The target was Protein ROT1 from Agaricales.

Target sequence: MMISNLTPLAALAFATLAVAQNGVPIQYDAAHNATSIIGTWSTGNKDVKTGPDFANPSNVSFTYPPNTGESASFSGDNWYEIARFRMNSNASQPNCITAVMYWSHGTYTLNDNGSMTLTPVGDGYQQIQDPCAPISNFFENINVTELITQWRIFMDPTFGPKLHLWRFDGTPVAPMFQISTTPIMLPTTKLRNTTAASAGTGSTRKRSLTKRSNAGVEEAVVGRWTVLSLGASVAFAVASSVL

Starting binder, the first parent: DEKEEAAEKLKEEIIETDDEEEKQELQLEFYRALIDLADDGDEEAKDALAQAFAQLDPSNPEQLRLLINYFRRQRQQ

Co-folded model of the target and the binder:
Amino acid sequence: MMISNLTPLAALAFATLAVAQNGVPIQYDAAHNATSIIGTWSTGNKDVKTGPDFANPSNVSFTYPPNTGESASFSGDNWYEIARFRMNSNASQPNCITAVMYWSHGTYTLNDNGSMTLTPVGDGYQQIQDPCAPISNFFENINVTELITQWRIFMDPTFGPKLHLWRFDGTPVAPMFQISTTPIMLPTTKLRNTTAASAGTGSTRKRSLTKRSNAGVEEAVVGRWTVLSLGASVAFAVASSVL
Amino acid sequence: DEKEEAAEKLKEEIIETDDEEEKQELQLEFYRALIDLADDGDEEAKDALAQAFAQLDPSNPEQLRLLINYFRRQRQQ
Repeated sequence: MMISNLTPLAALAFATLAVAQNGVPIQYDAAHNATSIIGTWSTGNKDVKTGPDFANPSNVSFTYPPNTGESASFSGDNWYEIARFRMNSNASQPNCITAVMYWSHGTYTLNDNGSMTLTPVGDGYQQIQDPCAPISNFFENINVTELITQWRIFMDPTFGPKLHLWRFDGTPVAPMFQISTTPIMLPTTKLRNTTAASAGTGSTRKRSLTKRSNAGVEEAVVGRWTVLSLGASVAFAVASSVL
Repeated sequence: DEKEEAAEKLKEEIIETDDEEEKQELQLEFYRALIDLADDGDEEAKDALAQAFAQLDPSNPEQLRLLINYFRRQRQQ
């Protein structure tokens, strides 16, 4: 009964939501106002961290952390860096452990509708390892614009600031904890040449965004298949208050 | 067409679903629908799949396997 009632927390969490989107104000709770997104954040046990201990773009290589996770860094001059290490094992084939290491950086925009757009420089890369597949290990150039459909910062009474992100498909990322107030990230400039043979995927996506984007990149990022639509601001306010 | 309608319906169901396990199952079906569209040449579906893989939830092995197979297939072409 009271568990399903989001009304009290909705007002707290979304006072300022969607000011730029259809006139609904974007609501920030005290954690948003008290804590900047600037710094470095990491999920769980904090083994994945952005910066030189994760990715070496000049060598197109990774240093594998002891555990999986995700890390995000945000600078005061609107740069982001993302580090992701993901693994999966198949219980019926336990020797077939897939692993994906992902690195990207570029500029970020905190959108008026409560979302965030990550616009890559285009020098990112990932490594996919799938030992039971015909192509068991390959690198790809990454030039992927990412939409974070919602972001919020809550103050955890024991562990301090806690960053919540929602993926472009509306699902939540595991909570991230602040590991530094100063961003731990690689230099904020292009760090490698991407003239390698596998750059084609990024160019198709970039062309689509360029064609539709004006000063408001939100339309390209919330394209047809994005789970967050521009008309979902009210539902956005209700859902995020539960965090 | 009907493929596009199916994908749109799944997108709307994901938005309205509160249960995380149901949401993950709907997302798997949504990704399958996007792959069908991408195989037909839908560029927005291709862009969405690239973003989906970039942001993929590591705790869902079926989604990971589905998307890895899609990208491996693209490399072989």

Structures and outcomes alike were computed, not measured: the effects below are what a structure prediction model led one to expect, and real binding may differ.

## Variant 1: L34A, A50P, Q55K

Three replacements were made in the binder. L34, on helix 2, packed against target W225. A50, on helix 3, made only slight contact with V144 and R205. Q55, at the end of helix 3, hydrogen-bonded to E146 and to the backbones of L147 and F168, while its own backbone bonded to R167. L34A, A50P and Q55K together on the target: probable impairment, and a large one. The parent was kept. The model could not place this variant with confidence, so no new contacts could be read. Proline tends to break a helix, which may have contributed, but the three effects could not be separated.

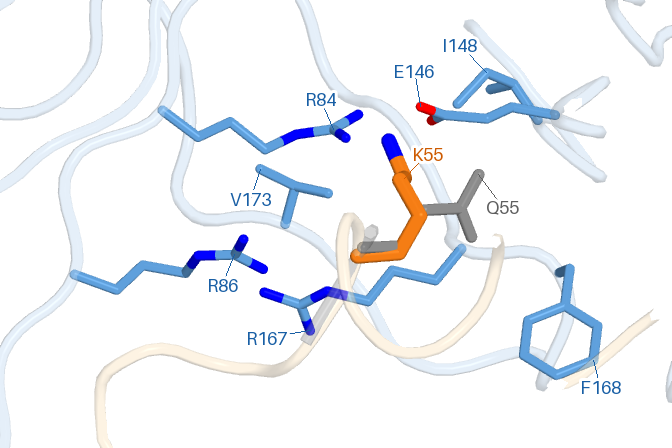
Q55K, one of the three replacements, laid onto the parent's pose, with the old side chain in gray, the new one in orange and target residues including E146, R167 and F168 in blue. The close-ups each come from a single predicted structure, whose polar contacts are dashed; the text goes by what most predictions agree on, which may be fewer bonds.

## Variant 2: K11L, F53L, A54R

K11, on helix 1, hydrogen-bonded to the backbone of target R224 and lay against W225. On helix 3, F53 packed on V100, Q126 and I128, and A54 sat against Y102; the backbones of both bonded to the strand residue R86, and A54's also to R84. I'd call K11L, F53L and A54R together a clear loser for binding the target, as predicted. The parent stayed in place. Again the binder had no reliable placement. A likely factor was the bulk and charge of arginine where a small alanine had fitted, though the trio hid each one's share.

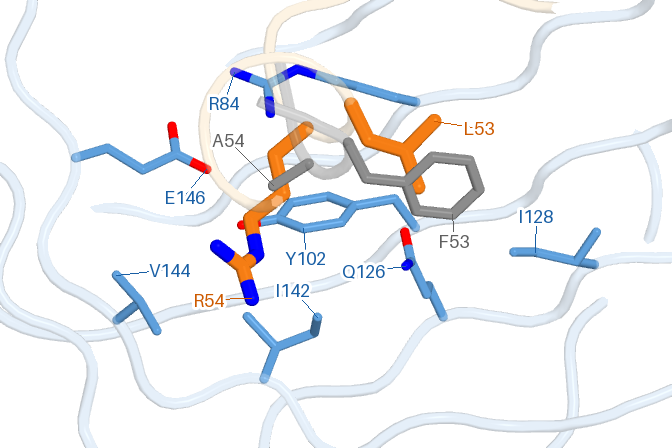
A54R and F53L on helix 3, near target residues R84, Y102, Q126 and I128.

## Variant 3: A7L

A7, on helix 1, packed on target W225 with its single methyl group. Predicted binding verdict, A7L in the binder: improved. The variant became the new parent. L7 still packed on W225, and probably covered more of that aromatic surface because it is larger and equally nonpolar. Elsewhere, Y31 now packed on D169, L56 on V100, and R75 formed a salt bridge with E140. In exchange, F53 lost its backbone bond to R86 and its packing on V100, and R72 no longer packed on I135.

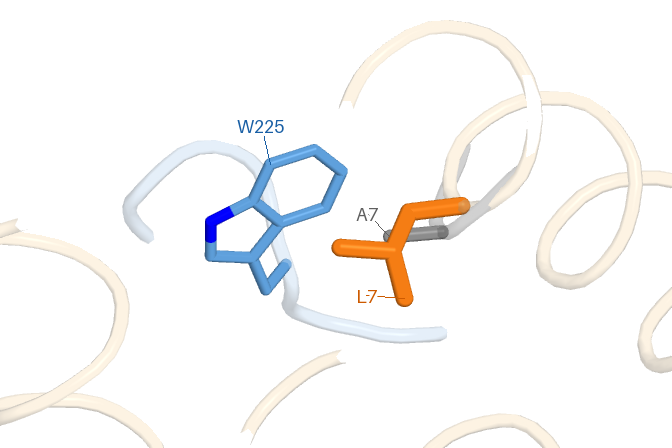
A7L on helix 1, beside target W225.

## Variant 4: L7V, E44K, D47N

L7 packed on W225. E44, at the start of helix 3, formed a salt bridge with target R224 and a hydrogen bond to its backbone. D47, one turn along, had no steady contact. L7V, E44K and D47N together on the target: probable impairment. The parent was retained. None of the three new residues held a steady contact, and the shifted pose also lost E4's salt bridge with R224. Lysine at 44 put a positive charge where a negative one had met R224, a plausible cause, but valine's smaller side chain may have mattered too.

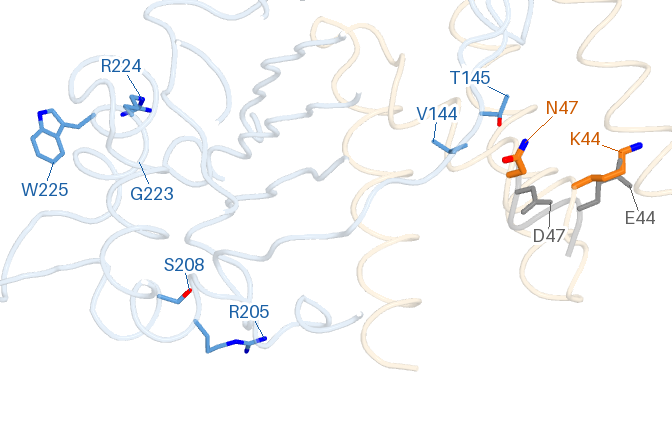
E44K and D47N on helix 3, near target residues V144, R205, R224 and W225.

## Variant 5: Q27T, A52L

Q27, on helix 2, hydrogen-bonded through its side chain to the backbone of target D169. A52, on helix 3, packed on F168 in the same loop. I'd call Q27T with A52L a heavy loser for binding the target, on the model's evidence. The parent did not change. The model found no trustworthy placement, leaving the new contacts unknown. Threonine is shorter than glutamine and leucine bulkier than alanine; either change could have upset the fit around this loop, and the pair did not show which did.

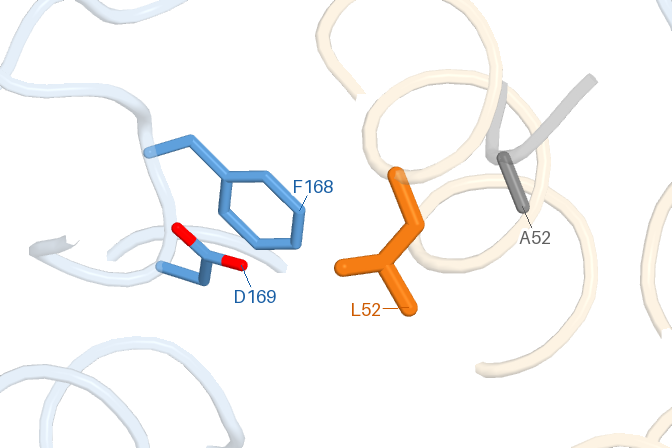
A52L on helix 3, near target residues F168 and D169.

## Variant 6: E12Q, Q27R, R72K

E12, on helix 1, had no steady contact. Q27 bonded to the backbone of D169, and R72, on helix 4, formed a salt bridge with target D130. Predicted binding verdict, E12Q, Q27R and R72K in the binder: improved. All three were carried forward in the new parent. R27 kept the bond to D169's backbone and added packing on D169 and T171, while K72 kept the salt bridge and packed on D130. L37 lost its packing on W225. A positive charge at 27 suits the nearby acidic D169, a likely part of the gain, although the replacements were not tested singly.

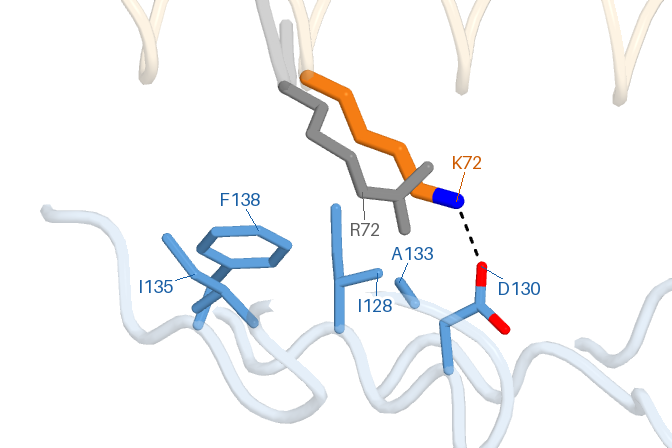
R72K on helix 4, near target residues I128, D130 and I135.

## Variant 7: A54W, Q55L

A54 lay against Y102 and E146, its backbone bonded to R84 and R86. Q55 made its bonds to E146, L147, F168 and R167. A54W with Q55L on the target: probable impairment, again large. The parent was unchanged. No confident placement emerged. Tryptophan is far larger than the alanine it replaced, and leucine cannot form the side-chain hydrogen bonds that glutamine had made; both probably counted against the variant, in unknown proportion.

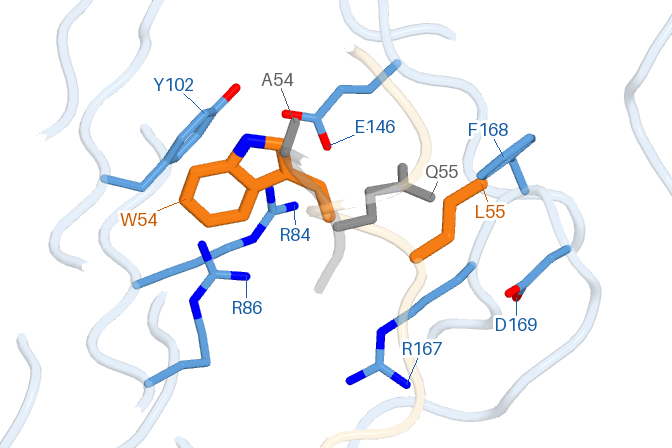
A54W and Q55L laid onto the parent's pose, near target residues R84, Y102, E146 and F168.

## Variant 8: F30W, Y31W, A50R

On helix 2, F30 packed on W225, while Y31 packed on F168 and D169 and hydrogen-bonded to D169. A50, on helix 3, grazed V144. I'd call F30W, Y31W and A50R together a marked loser for binding the target, by prediction. The parent held. W30 still packed on W225 and R50 packed on V144, but W31 kept only F168. The pose shifted, and L56 lost its contacts with R86 and V100. Losing the tyrosine's bond to D169 may explain part of the drop; three bulky replacements at once left the rest unclear.

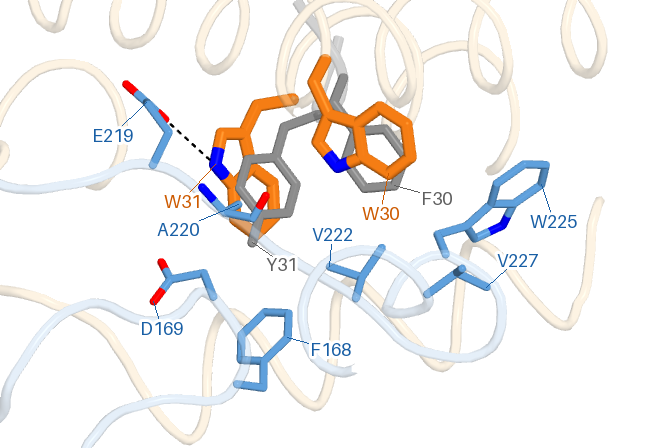
F30W and Y31W on helix 2, near target residues F168, D169 and W225.

## Variant 9: A54W, K72F

A54 was packed against Y102 and E146 as before, and K72, on helix 4, held its salt bridge with D130. Predicted binding verdict, A54W with K72F in the binder: much worsened. The parent remained. The binder could not be placed with confidence. Phenylalanine has no charge to offer D130, and tryptophan at 54 again brought bulk to a close-packed position. Both are reasonable suspects, neither isolated.

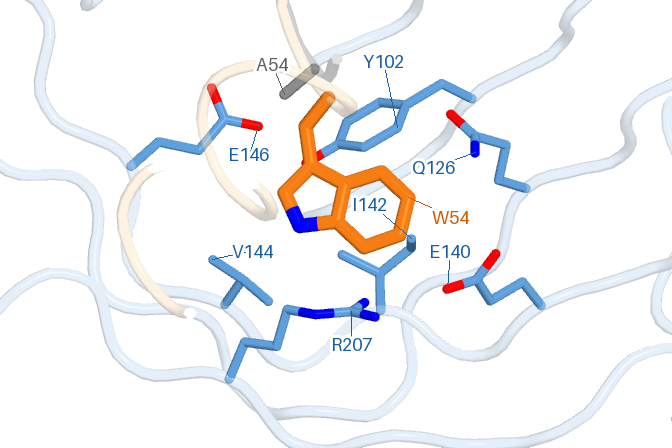
A54W on helix 3, near target residues Y102, Q126 and E146.

## Variant 10: R27I, Q51N

R27 bonded to the backbone of D169 and packed on D169 and T171. Q51, on helix 3, packed on V144, E146 and F168, with a side-chain hydrogen bond to the backbone of L147. R27I with Q51N on the target: probable impairment, a severe one. The parent was not replaced. With no dependable pose, the new contacts stayed unknown. Isoleucine lacks arginine's charge and hydrogen-bonding ability, and asparagine is shorter than glutamine, so lost polar contacts were a likely cause.

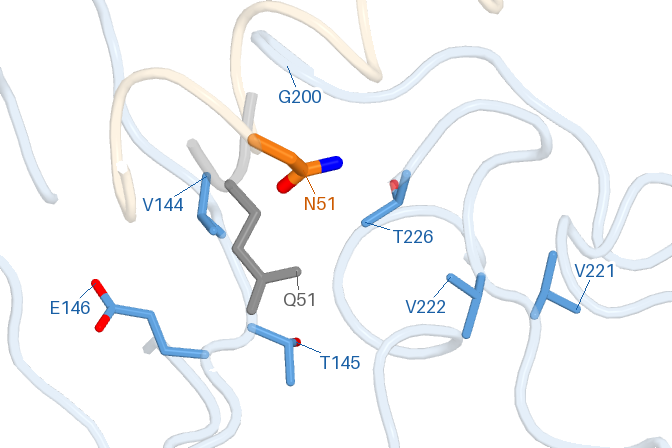
Q51N on helix 3, near target residues V144, E146 and T226.

## Variant 11: E8R, Q55S

E8, on helix 1, only grazed R224 and W225. Q55 still joined E146, L147, R167 and F168. I'd call E8R with Q55S a large loser for binding the target, as modelled. The parent was kept. R8 only grazed W225, and S55 retained just the backbone bond to R167. Serine is probably too short to replace glutamine's side-chain contacts. The pose shifted, with E4 and L37 packing on W225 but Y31 losing F168.

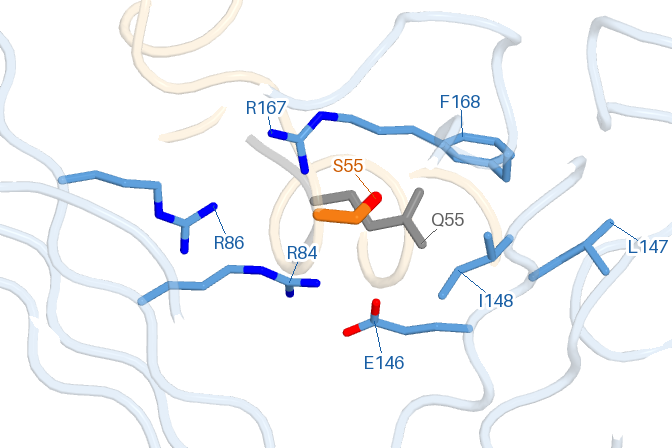
Q55S at the end of helix 3, near target residues E146, L147, R167 and F168.

## Variant 12: E8R

This variant tested the helix 1 replacement alone, at the position where E8 had only grazed R224 and W225. Predicted binding verdict, E8R in the binder: worsened. The parent stood. The drop was smaller than with Q55S added, which suggested that the serine carried a cost of its own. R8 packed on W225, but D57 lost its salt bridge with R167 and K72 its packing on D130. Placing a positive charge near R224 was a probable drawback.

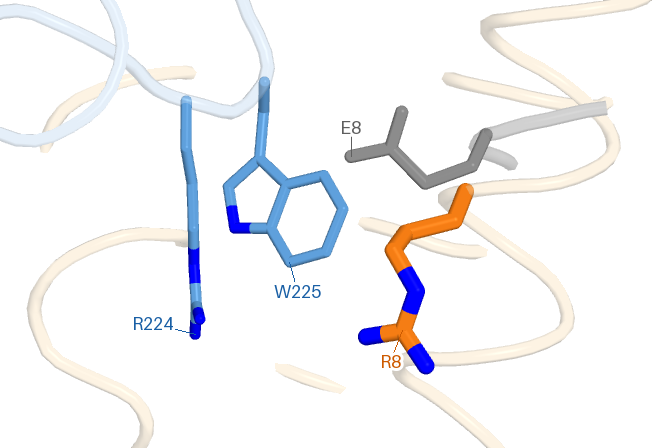
E8R on helix 1, near target residues R224 and W225.

## Variant 13: E44F

E44, on helix 3, formed a salt bridge with R224. E44F on the target: probable impairment, and a large one from a single replacement. The parent was retained. F44 packed on W225, but the binder settled in a different pose. The aromatic contact evidently did not make up for the lost negative charge opposite R224, the likeliest reason for the fall.

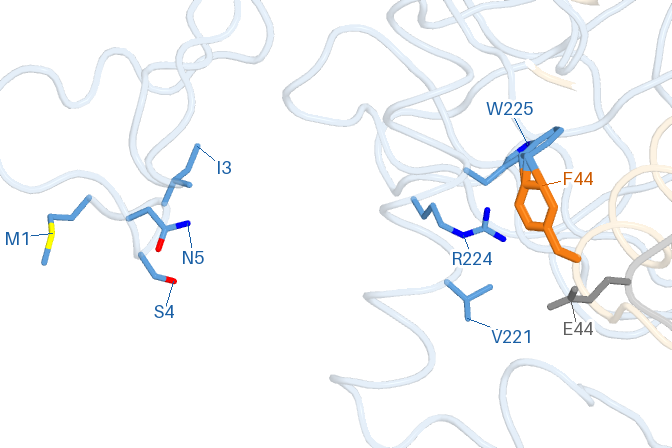
E44F on helix 3, near target residues V221, R224 and W225.

## Variant 14: I14K

I14, on helix 1, had no steady contact with the target in this parent. I'd call I14K neutral for binding the target, so far as the model could tell. The parent was left as it was. K14 made no steady contact either, which fits the flat result. The pose shifted a little: I68 packed on N88, and Q76 packed on F138 and bonded to the backbone of I135, with no overall benefit predicted.

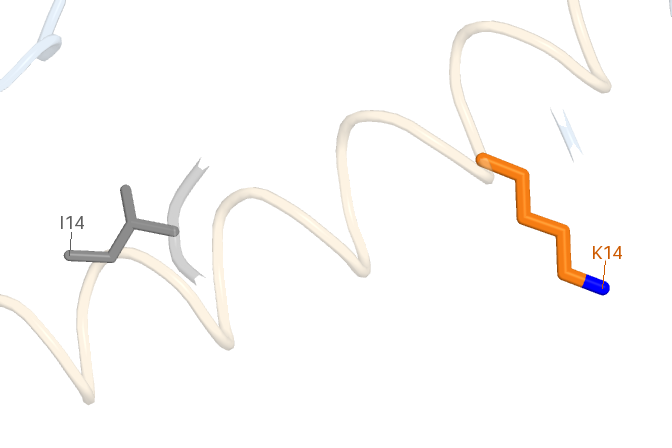
I14K on helix 1, with the old binder laid onto the new pose and no target residue close enough to be drawn.

## Variant 15: E5A

E5, also on helix 1, had no steady contact with the target. Predicted binding verdict, E5A in the binder: steady. The parent did not change. A5 touched nothing on the target, consistent with a position outside the interface. I68 gained packing on N88 and R75 on E140, again without a predicted gain.

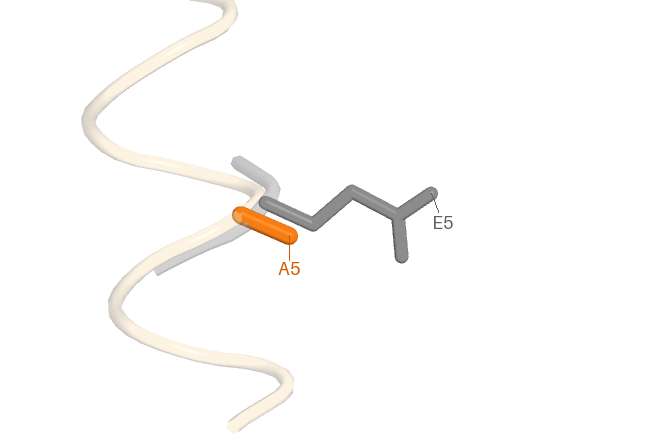
E5A on helix 1, with no target residue close enough to be drawn.

## Variant 16: E8R, F71K

E8 still only grazed R224 and W225, and F71, on helix 4, had no steady contact. E8R with F71K on the target: probable improvement. Both replacements passed into the new parent. K71 packed on I128 and E140 and formed a salt bridge with E140, while E4 and L37 packed on W225. R8 sat near the like-charged R224. Since E8R alone had been predicted to weaken binding, the gain probably came from K71 and its opposite charge to E140.

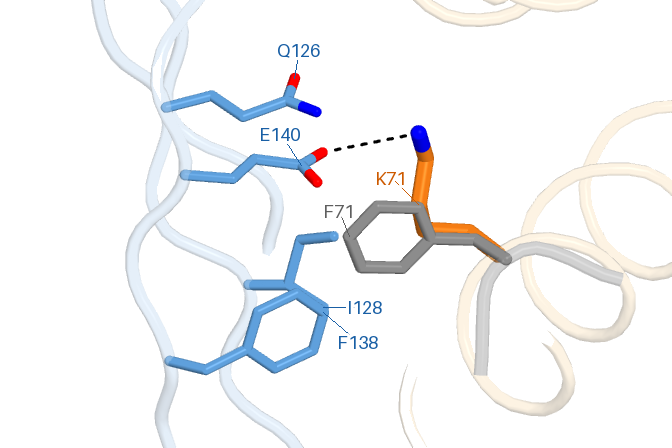
F71K on helix 4, near target residues I128, F138 and E140.

## Variant 17: K71M

K71 held its salt bridge with E140 and packed on I128. I'd call K71M a loser for binding the target, by the model's estimate. The parent was kept. M71 had no steady contact, and L37 lost its packing on W225. Methionine is similar in length to lysine but uncharged, so the missing salt bridge was the likely cause.

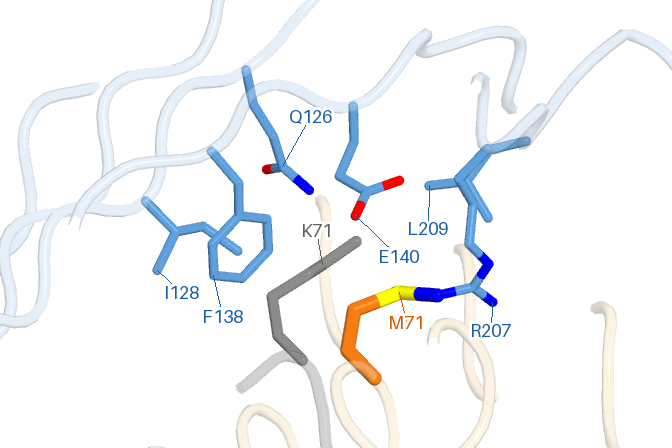
K71M on helix 4, near target residues I128, F138 and E140.

## Variant 18: D47N, F53Y

D47, on helix 3, had no steady contact, while F53 packed on V100, Q126 and I128. Predicted binding verdict, D47N with F53Y in the binder: worsened. The parent stayed. Y53 hydrogen-bonded to E140, packed on E140 and I142, and its backbone bonded to Q126; N47 only grazed the target. The shifted pose cost A54's backbone bond to R86 and two of Q55's bonds, to L147 and R167. Tyrosine's added hydroxyl may have disturbed a nonpolar fit, but the pair was not separated.

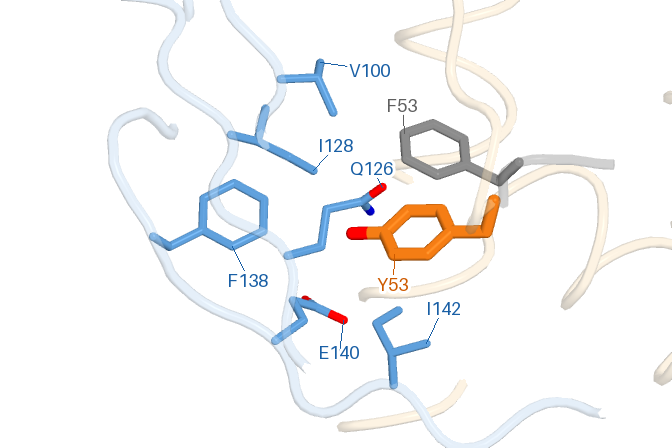
F53Y on helix 3, near target residues V100, Q126, I128 and E140.

## Overall best and what the target favored

The best design overall was the parent from variant 16, carrying A7L, E8R, E12Q, Q27R, F71K and R72K, and it was predicted to be far better than the start.

Final sequence: DEKEEALRKLKQEIIETDDEEEKQELRLEFYRALIDLADDGDEEAKDALAQAFAQLDPSNPEQLRLLINYKKRQRQQ

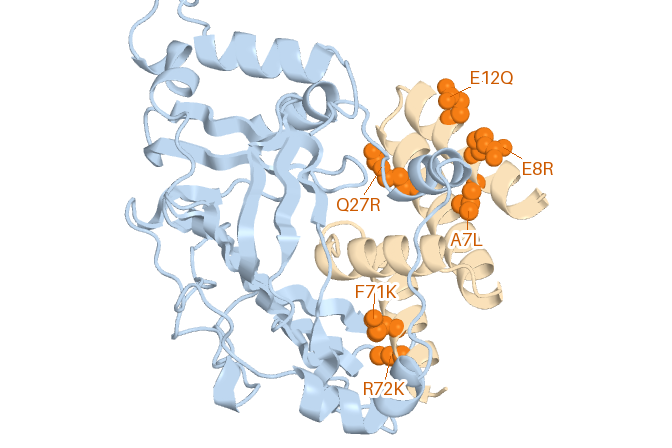
The whole final complex, with the target in pale blue, the binder in pale orange and the side chains that differ from the start as orange spheres.

The predictions favored a nonpolar cluster around target W225, built from L7, F30, L34 and L37. Leucine at 7 was better than alanine. Beside it, position 44 called for a negative charge facing R224: phenylalanine alone was costly there, and lysine fared poorly in a group. Arginine at 8 was unfavorable alone and is best seen as tolerated beside K71.

Helix 3 formed the most exacting part of the interface. Small alanines at 52 and 54 and glutamines at 51 and 55 were best left alone, as was F53 against V100, Q126 and I128. Every replacement tried at these positions came in a group that lost, so the individual costs remain uncertain.

Positive side chains suited the acidic spots: K71 at E140, with the clearest support, K72 at D130, and R27 near D169. Y31 also served D169 through its hydrogen bond. Positions 5 and 14 lay outside the contacts and appeared free to vary. The things to avoid were bulk at the helix 3 alanines, loss of charge at 44 or 71, and shortened or nonpolar side chains in place of Q55.